Fitting a minibinder to a bacterial carrier domain

A surface that mixes oily and charged side chains asks a binder to cover the hydrocarbon without stranding the charges or crowding them with charges of the same sign. The target here, a carrier domain-containing protein from Pseudomonadota, poses this problem with a largely nonpolar helix bordered by acidic and basic residues. All structures and rankings below are computational predictions, and none has been checked by experiment.

Target sequence: MSDNSMAVTENKIKEIVEVALDKELDEFSMSANFYEEYEMDSLGAVALLVEMQKGFKVKVPEAEMPKILTGNDLRELIVKLIRNKNDADGK

Starting design, a minibinder of 91 residues: MIREIEEVKKMLRELKKSPRSEDDFEEVLKSLKYLNSVFGRDVFDTKRIKKVLELIKENNDEDAFHFLINVILDDLDDLEEELEEEEEEDN

Here is the predicted structure of the unmutated complex.
Amino acid sequence: MSDNSMAVTENKIKEIVEVALDKELDEFSMSANFYEEYEMDSLGAVALLVEMQKGFKVKVPEAEMPKILTGNDLRELIVKLIRNKNDADGK
Amino acid sequence: MIREIEEVKKMLRELKKSPRSEDDFEEVLKSLKYLNSVFGRDVFDTKRIKKVLELIKENNDEDAFHFLINVILDDLDDLEEELEEEEEEDN
Repeated sequence: MSDNSMAVTENKIKEIVEVALDKELDEFSMSANFYEEYEMDSLGAVALLVEMQKGFKVKVPEAEMPKILTGNDLRELIVKLIRNKNDADGK
Repeated sequence: MIREIEEVKKMLRELKKSPRSEDDFEEVLKSLKYLNSVFGRDVFDTKRIKKVLELIKENNDEDAFHFLINVILDDLDDLEEELEEEEEEDN
């Protein structure tokens, strides 16, 4: 019935963050602050937004990006956006 | 140097107001390379910015383009503030 969207998994989130950072992470924690522990910066946040939209097929409001500091923050937003998209499509 | 920064800021603001075109990505990169030349050093990491622009282009993401422009504008504001501090005192 619905398209099989990719699961919001820790491995998927790690891949997206690595693309945004333009580097591989030896260790990735869903609770680690990207800016404090992985050297994320504002340019990386732009890349992160693009990769989140690509990987999960959702529209991510730019205003939400400053709130995404950890993998858990990212997952929470994506789940919310997918749910909102499904509600709208149900019409 | 502040004059050149203000010229680039004006151009970037104009890009946000116009419909996005293929030339816009090249204009962003050209403008930042120009500033690097004016400063005699790589104030902007144009290789990394080019990679982010390519991600934006691949996804045809106008909102991400505007987000990138805003990030660059904020960096330019910071650069102006840094230059103003250097002119005032060096004790």

The starting design lays its third and fourth helices against the target's Leu43, Val46, Leu49 and Val50. Around this patch, binder residues Arg48, Lys51 and Asp63 form salt bridges with the target's Asp41, Asp22 and Lys59, respectively. Every mutation is in the binder, and each mutant is made from the best design so far and ranked against it.

The first mutant changes Lys51 to Glu, Ile56 to Ser and Phe67 to Trp, and it ranks lower. Position 51 in helix 3 trades its salt bridge with target Asp22 for a close approach of like charges, a plausible cost. Ser56 only grazes the target, as Ile did, while Trp67 in helix 4 keeps the contacts of Phe and adds target Ala45. The effects cannot be separated, and the starting design stays.

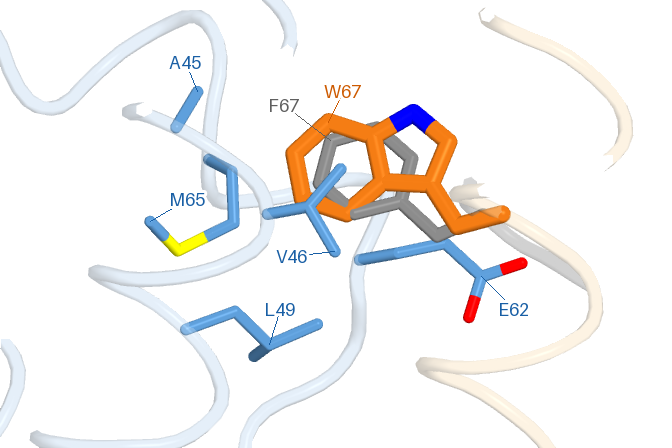
Phe67 to Trp beside target Ala45, Val46, Leu49, Glu62 and Met65, with the old side chain in gray, the new one in orange and target residues in blue. Only one of the repeated predictions is pictured each time, with dashes for its possible hydrogen bonds; the text goes by what most predictions agree on, which may be fewer bonds.

With Ile72 to Leu, the ranking is essentially unchanged. Neither isomer makes steady contact with the target from this spot in helix 4, and the mutation is not kept.

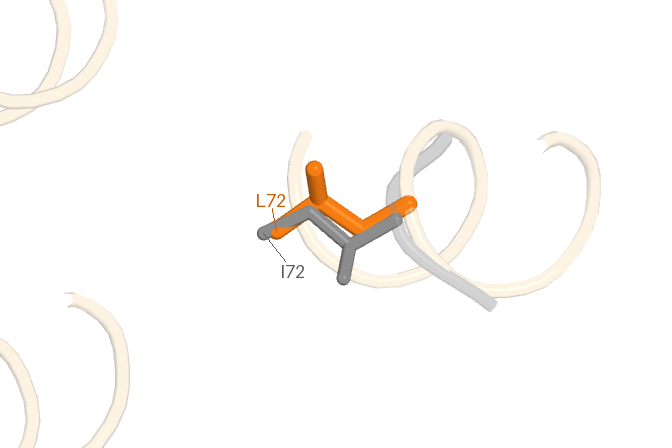
Ile72 to Leu, with no target residue near enough to show.

Ala64 to Gly ranks higher and becomes the best design so far. Both residues merely brush the target's Val46, Leu49 and Val50, so the contacts do not explain the gain. Removing a methyl group may let helix 4 settle more comfortably against the patch.

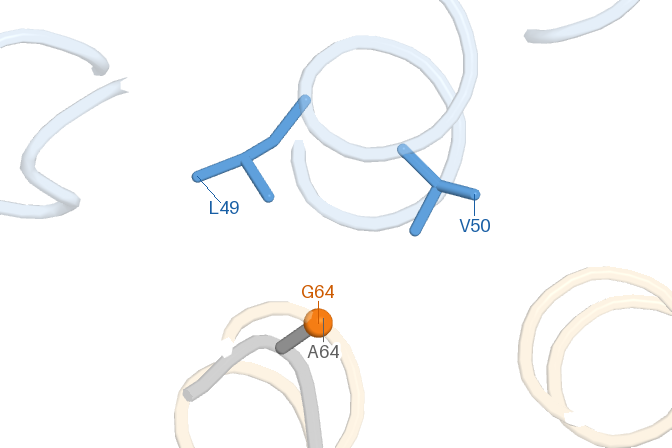
Ala64 to Gly, near target Leu49 and Val50.

Combining Lys30 to Asp, Asp61 to Ser and His66 to Lys gives a mutant that ranks higher. In the loop before helix 4, Ser61 preserves the hydrogen bond to target Gln53 and also rests on Val50, which a small neutral residue may do more easily than a carboxylate. Lys66 lies against target Glu62, an acid that His hardly reached. Position 30 in helix 2 stays out of contact. Elsewhere, binder Asp63 gains packing on target Leu49 and Val60, while binder Val52 and Val71 lose some. All three mutations are carried forward and share the credit.

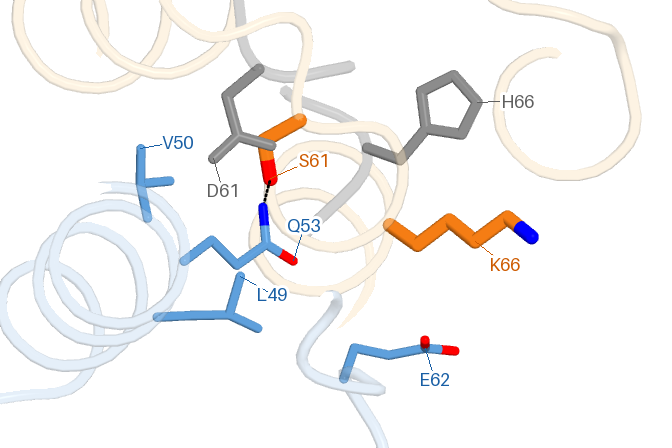
Asp61 to Ser and His66 to Lys, with target Leu49, Val50, Gln53 and Glu62.

Asn59 to His ranks about level. Still resting on target Val50, the larger helix 3 side chain reaches Lys54 and hydrogen bonds to Glu51. However, binder Ser61 loses its hydrogen bond and Asp63 its new packing, so gains and losses may cancel. Asn59 stays.

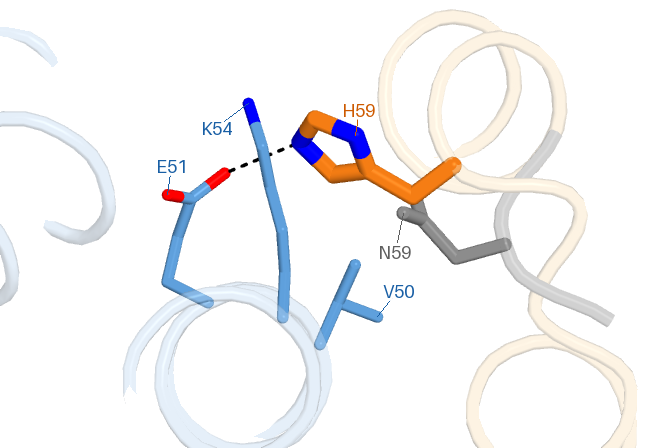
Asn59 to His, with target Val50, Glu51 and Lys54.

Val52 to Ile, Leu55 to Ser and Ser61 to Gln together make little difference to the rank. In helix 3, position 52 shifts from target Val46 to Leu43 and Ala47, and position 55 exchanges packing on Ala47 and Val50 for a hydrogen bond to Glu51. Gln61 hydrogen bonds to target Gln53 and the backbone of Val50. The new polar contacts may offset the lost packing, but none of these mutations is kept.

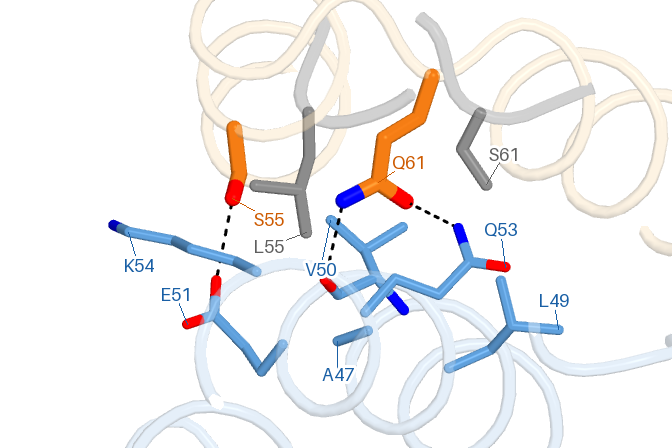
Ser61 to Gln and Leu55 to Ser, with target Ala47, Leu49, Val50, Glu51, Gln53 and Lys54.

A mutant carrying Arg48 to Glu, Leu55 to Met and Leu68 to Trp ranks far lower. Arg48 in helix 3 pairs with target Asp41 and packs against Leu43, whereas Glu does neither, making the charge reversal a likely contributor. Met55 also moves from target Val50 toward Glu51, and Trp68 in helix 4 reaches only Val46, as Leu does.

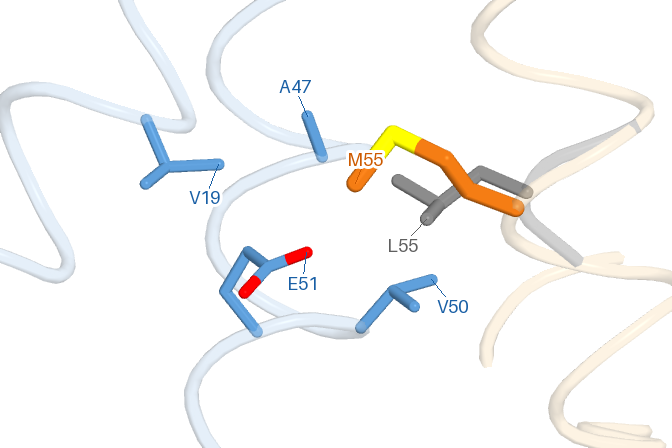
Leu55 to Met, with target Val19, Ala47, Val50 and Glu51.

Arg48 to Gln, Ile49 to Met and Asn70 to Pro, made together, rank much lower. Gln48 offers target Asp41 a neutral hydrogen bond in place of the salt bridge, and both it and Met49 still lean on Leu43. Pro70 loses a faint contact with target Glu62. Lacking a backbone amide hydrogen, it may also distort helix 4.

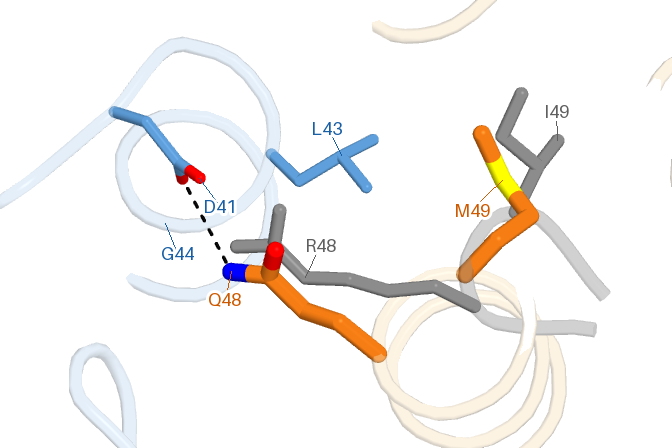
Arg48 to Gln and Ile49 to Met, with target Asp41, Leu43 and Gly44.

The combination of Arg48 to Phe, Leu55 to Asn and Phe67 to Leu ranks far below the best design so far. Phe48 covers target Leu43 but cannot pair with Asp41. Asn55 gives up target Ala47, retains Val50 and hydrogen bonds to Glu51, while Leu67 keeps the contacts of Phe except target Ala45. This mutant alone cannot assign the blame.

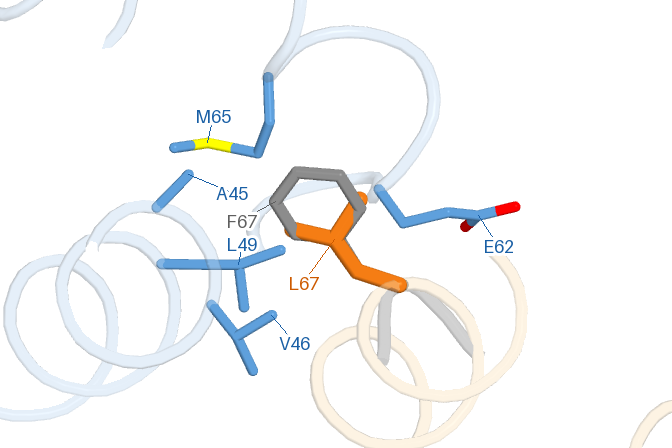
Phe67 to Leu, with target Ala45, Val46, Leu49, Glu62 and Met65.

Phe67 to Leu on its own ranks higher and is carried forward. The ring touches target Ala45 and Glu62 as well as Val46, Leu49 and Met65, while Leu here confines itself to that last, hydrophobic group. A smaller aliphatic side chain apparently fits the spot better. The preceding drop therefore probably comes from positions 48 and 55, singly or together.

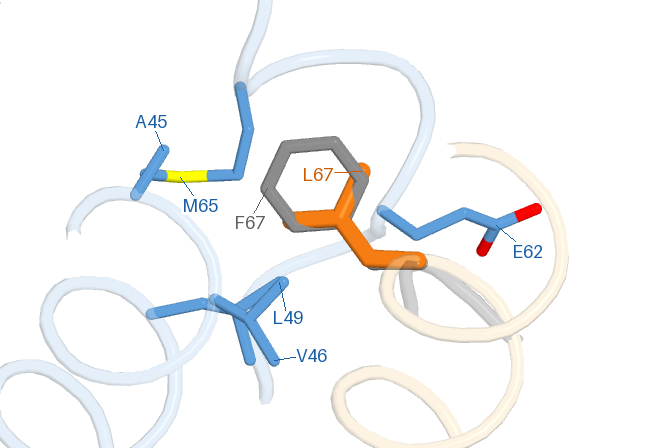
Phe67 to Leu as a single mutation, with target Ala45, Val46, Leu49, Glu62 and Met65.

After Lys66 to Glu, the design ranks far lower. A positive side chain lying against target Glu62 becomes a negative one close to it, and binder residues Leu55, Ser61 and Asp63 each lose contact with part of the target. Repulsion is the likely cause, and Lys66 stays.

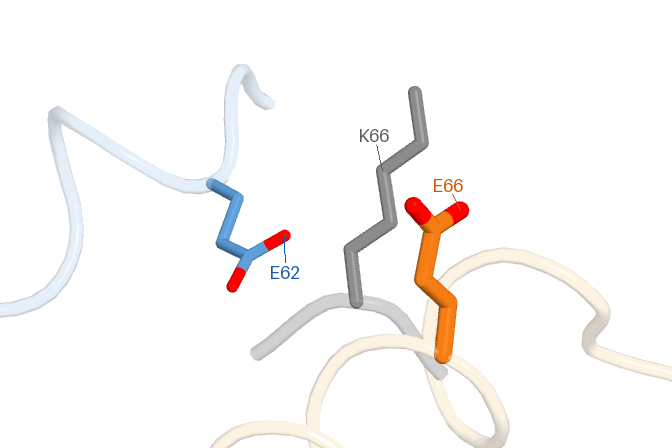
Lys66 to Glu, beside target Glu62.

Changing Arg48 to Lys, Leu55 to Val and Asp63 to Asn produces a much lower rank. Lys48 retains both the salt bridge and the packing of Arg, but the shorter Val55 no longer reaches target Ala47. In helix 4, Asn63 escapes the like charge of target Glu62 and hydrogen bonds to Gln53 and the backbone of Val60. It forfeits the salt bridge to target Lys59 and the packing on Leu49 and on Val60 through Glu62. A positive charge at position 48 is evidently not enough to preserve the rank.

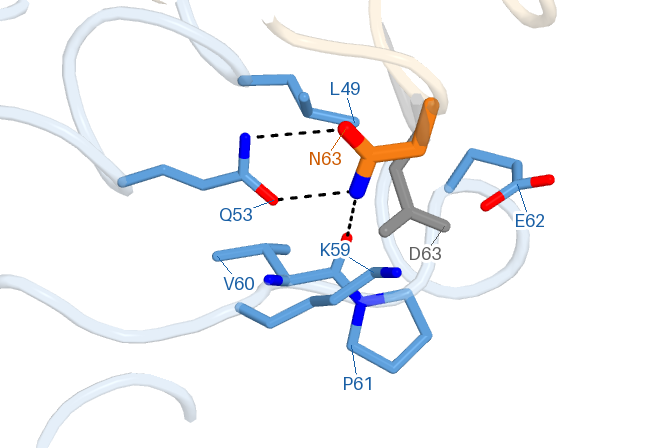
Asp63 to Asn, with target Leu49, Gln53, Lys59, Val60, Pro61 and Glu62.

Leu55 to Ile, Lys66 to Met and Leu68 to Met jointly rank far lower. Ile55 holds target Val50 but loses Ala47, and the uncharged Met66 scarcely meets Glu62. Met68 adds target Leu43 to its contact with Val46. Poorer fit at position 55 and the missing charge at 66 are both plausible costs.

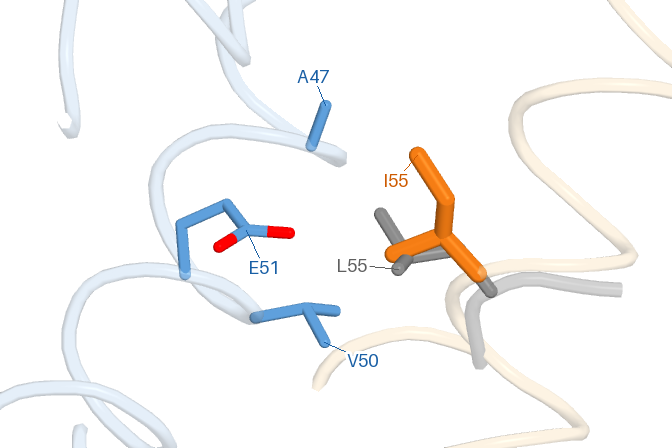
Leu55 to Ile, with target Ala47, Val50 and Glu51.

Asn60 to Asp leaves the rank about where it is. This loop position has no lasting contact with the target in either form, which may be why the added charge matters little. Asn60 is retained.

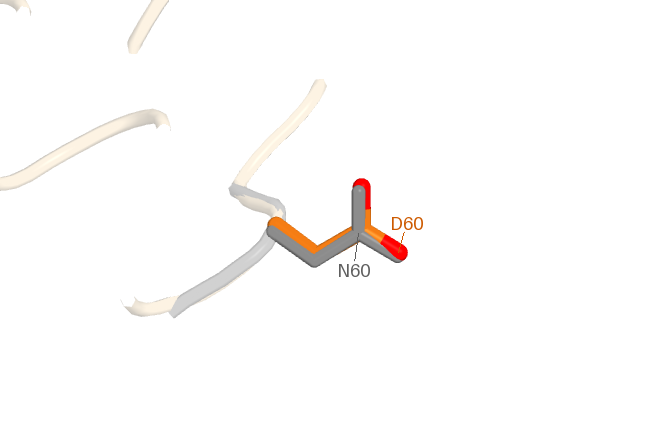
Asn60 to Asp, with no target residue close enough to draw.

A mutant with Phe25 to Tyr, Ser31 to Gly and Arg41 to Gln ranks roughly even and is not adopted. The first two positions lie in helix 2 and the third in a loop, and none engages the target before or after.

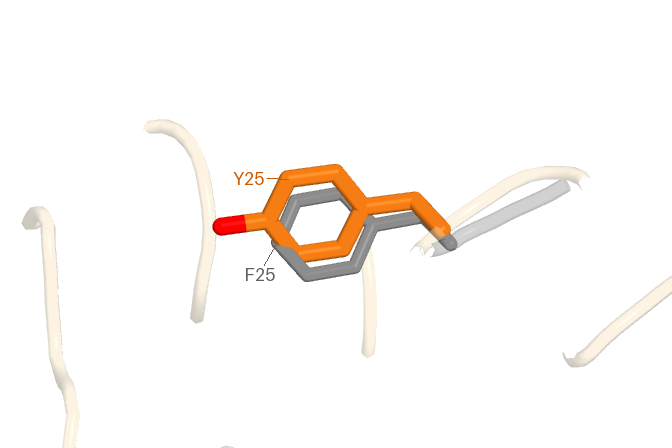
Phe25 to Tyr, with no target residue nearby.

For Leu67 to Pro, the rank falls sharply. Proline abandons target Val46, Leu49 and Met65 and rests only on Glu62, while binder Val52 slips off Val46 and binder Leu55 and Ser61 leave Val50. Lost hydrophobic packing and a strained helix 4 could both contribute.

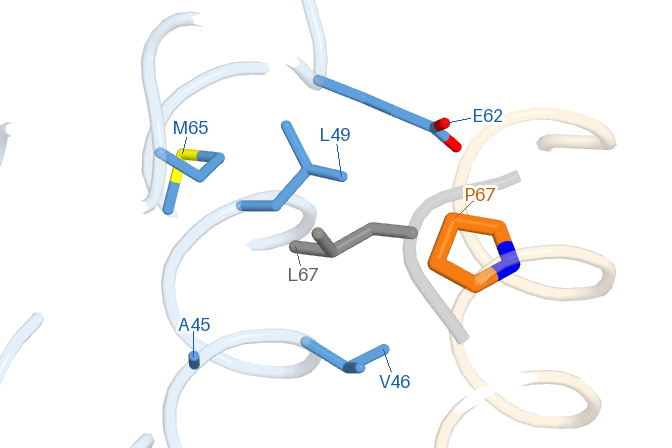
Leu67 to Pro, with target Ala45, Val46, Leu49, Glu62 and Met65.

Lys16 to Tyr, Val28 to Ile and Tyr34 to Trp yield a similar rank and are not kept. From helix 1, Tyr16 makes a new hydrogen bond to target Glu62, while the two helix 2 positions remain out of contact. An extra bond at the rim, where water competes for polar groups, may be worth little.

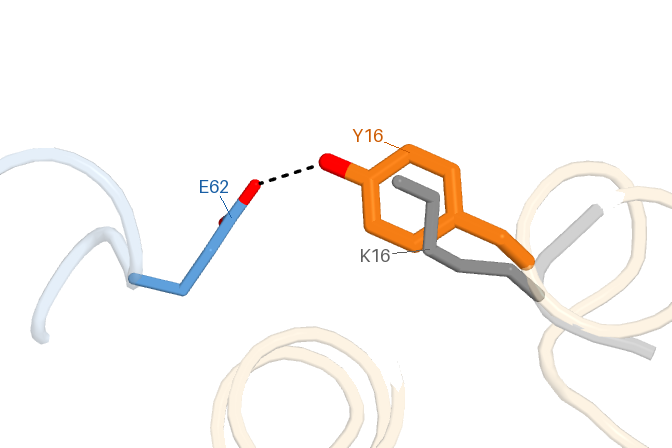
Lys16 to Tyr, beside target Glu62.

The best design overall carries Lys30 to Asp, Asp61 to Ser, Ala64 to Gly, His66 to Lys and Phe67 to Leu. It ranks far higher than the start, and its interface is predicted with confidence.

Final design: MIREIEEVKKMLRELKKSPRSEDDFEEVLDSLKYLNSVFGRDVFDTKRIKKVLELIKENNSEDGFKLLINVILDDLDDLEEELEEEEEEDN

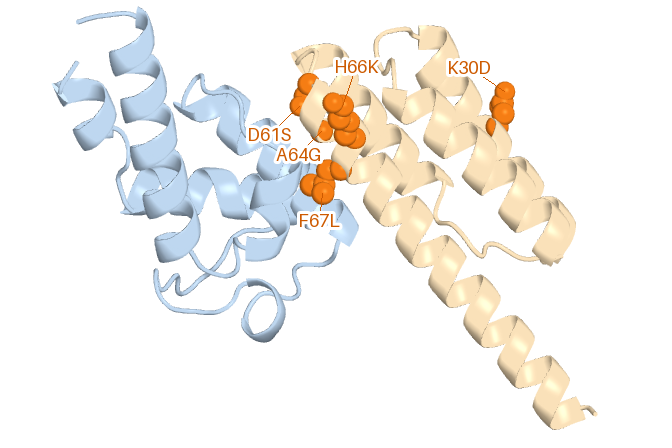
The final complex, with the target in pale blue, the binder in pale orange and side chains that differ from the start as orange spheres.

For this target, the predictions favor an aliphatic center of modest size. Binder Leu67 covers the target's Val46, Leu49 and Met65 and ranks above both Phe and Pro, and Gly is preferred to Ala at nearby position 64. Binder Ile49, Val52, Leu55 and Leu68 cover the target's Leu43, Val46, Ala47 and Val50, with Asn59 on Val50 and Val71 on Ser42. No mutant that replaces Leu55 ranks higher, although the one with Ser holds level.

At the rim, the predictions favor matched partners: binder Arg48 for target Asp41, Asp63 for Lys59, Lys66 beside Glu62, and a neutral hydrogen bonder such as Ser61 for Gln53. The evidence for positions 48, 61 and 63 comes only from combined mutations and is less certain. The predictions argue against an acid at position 66, against proline in helix 4 and, more tentatively, against acids facing target Asp22 or Asp41. Additional contacts alone do not reliably raise the rank, and mutations confined to positions away from the interface change it little.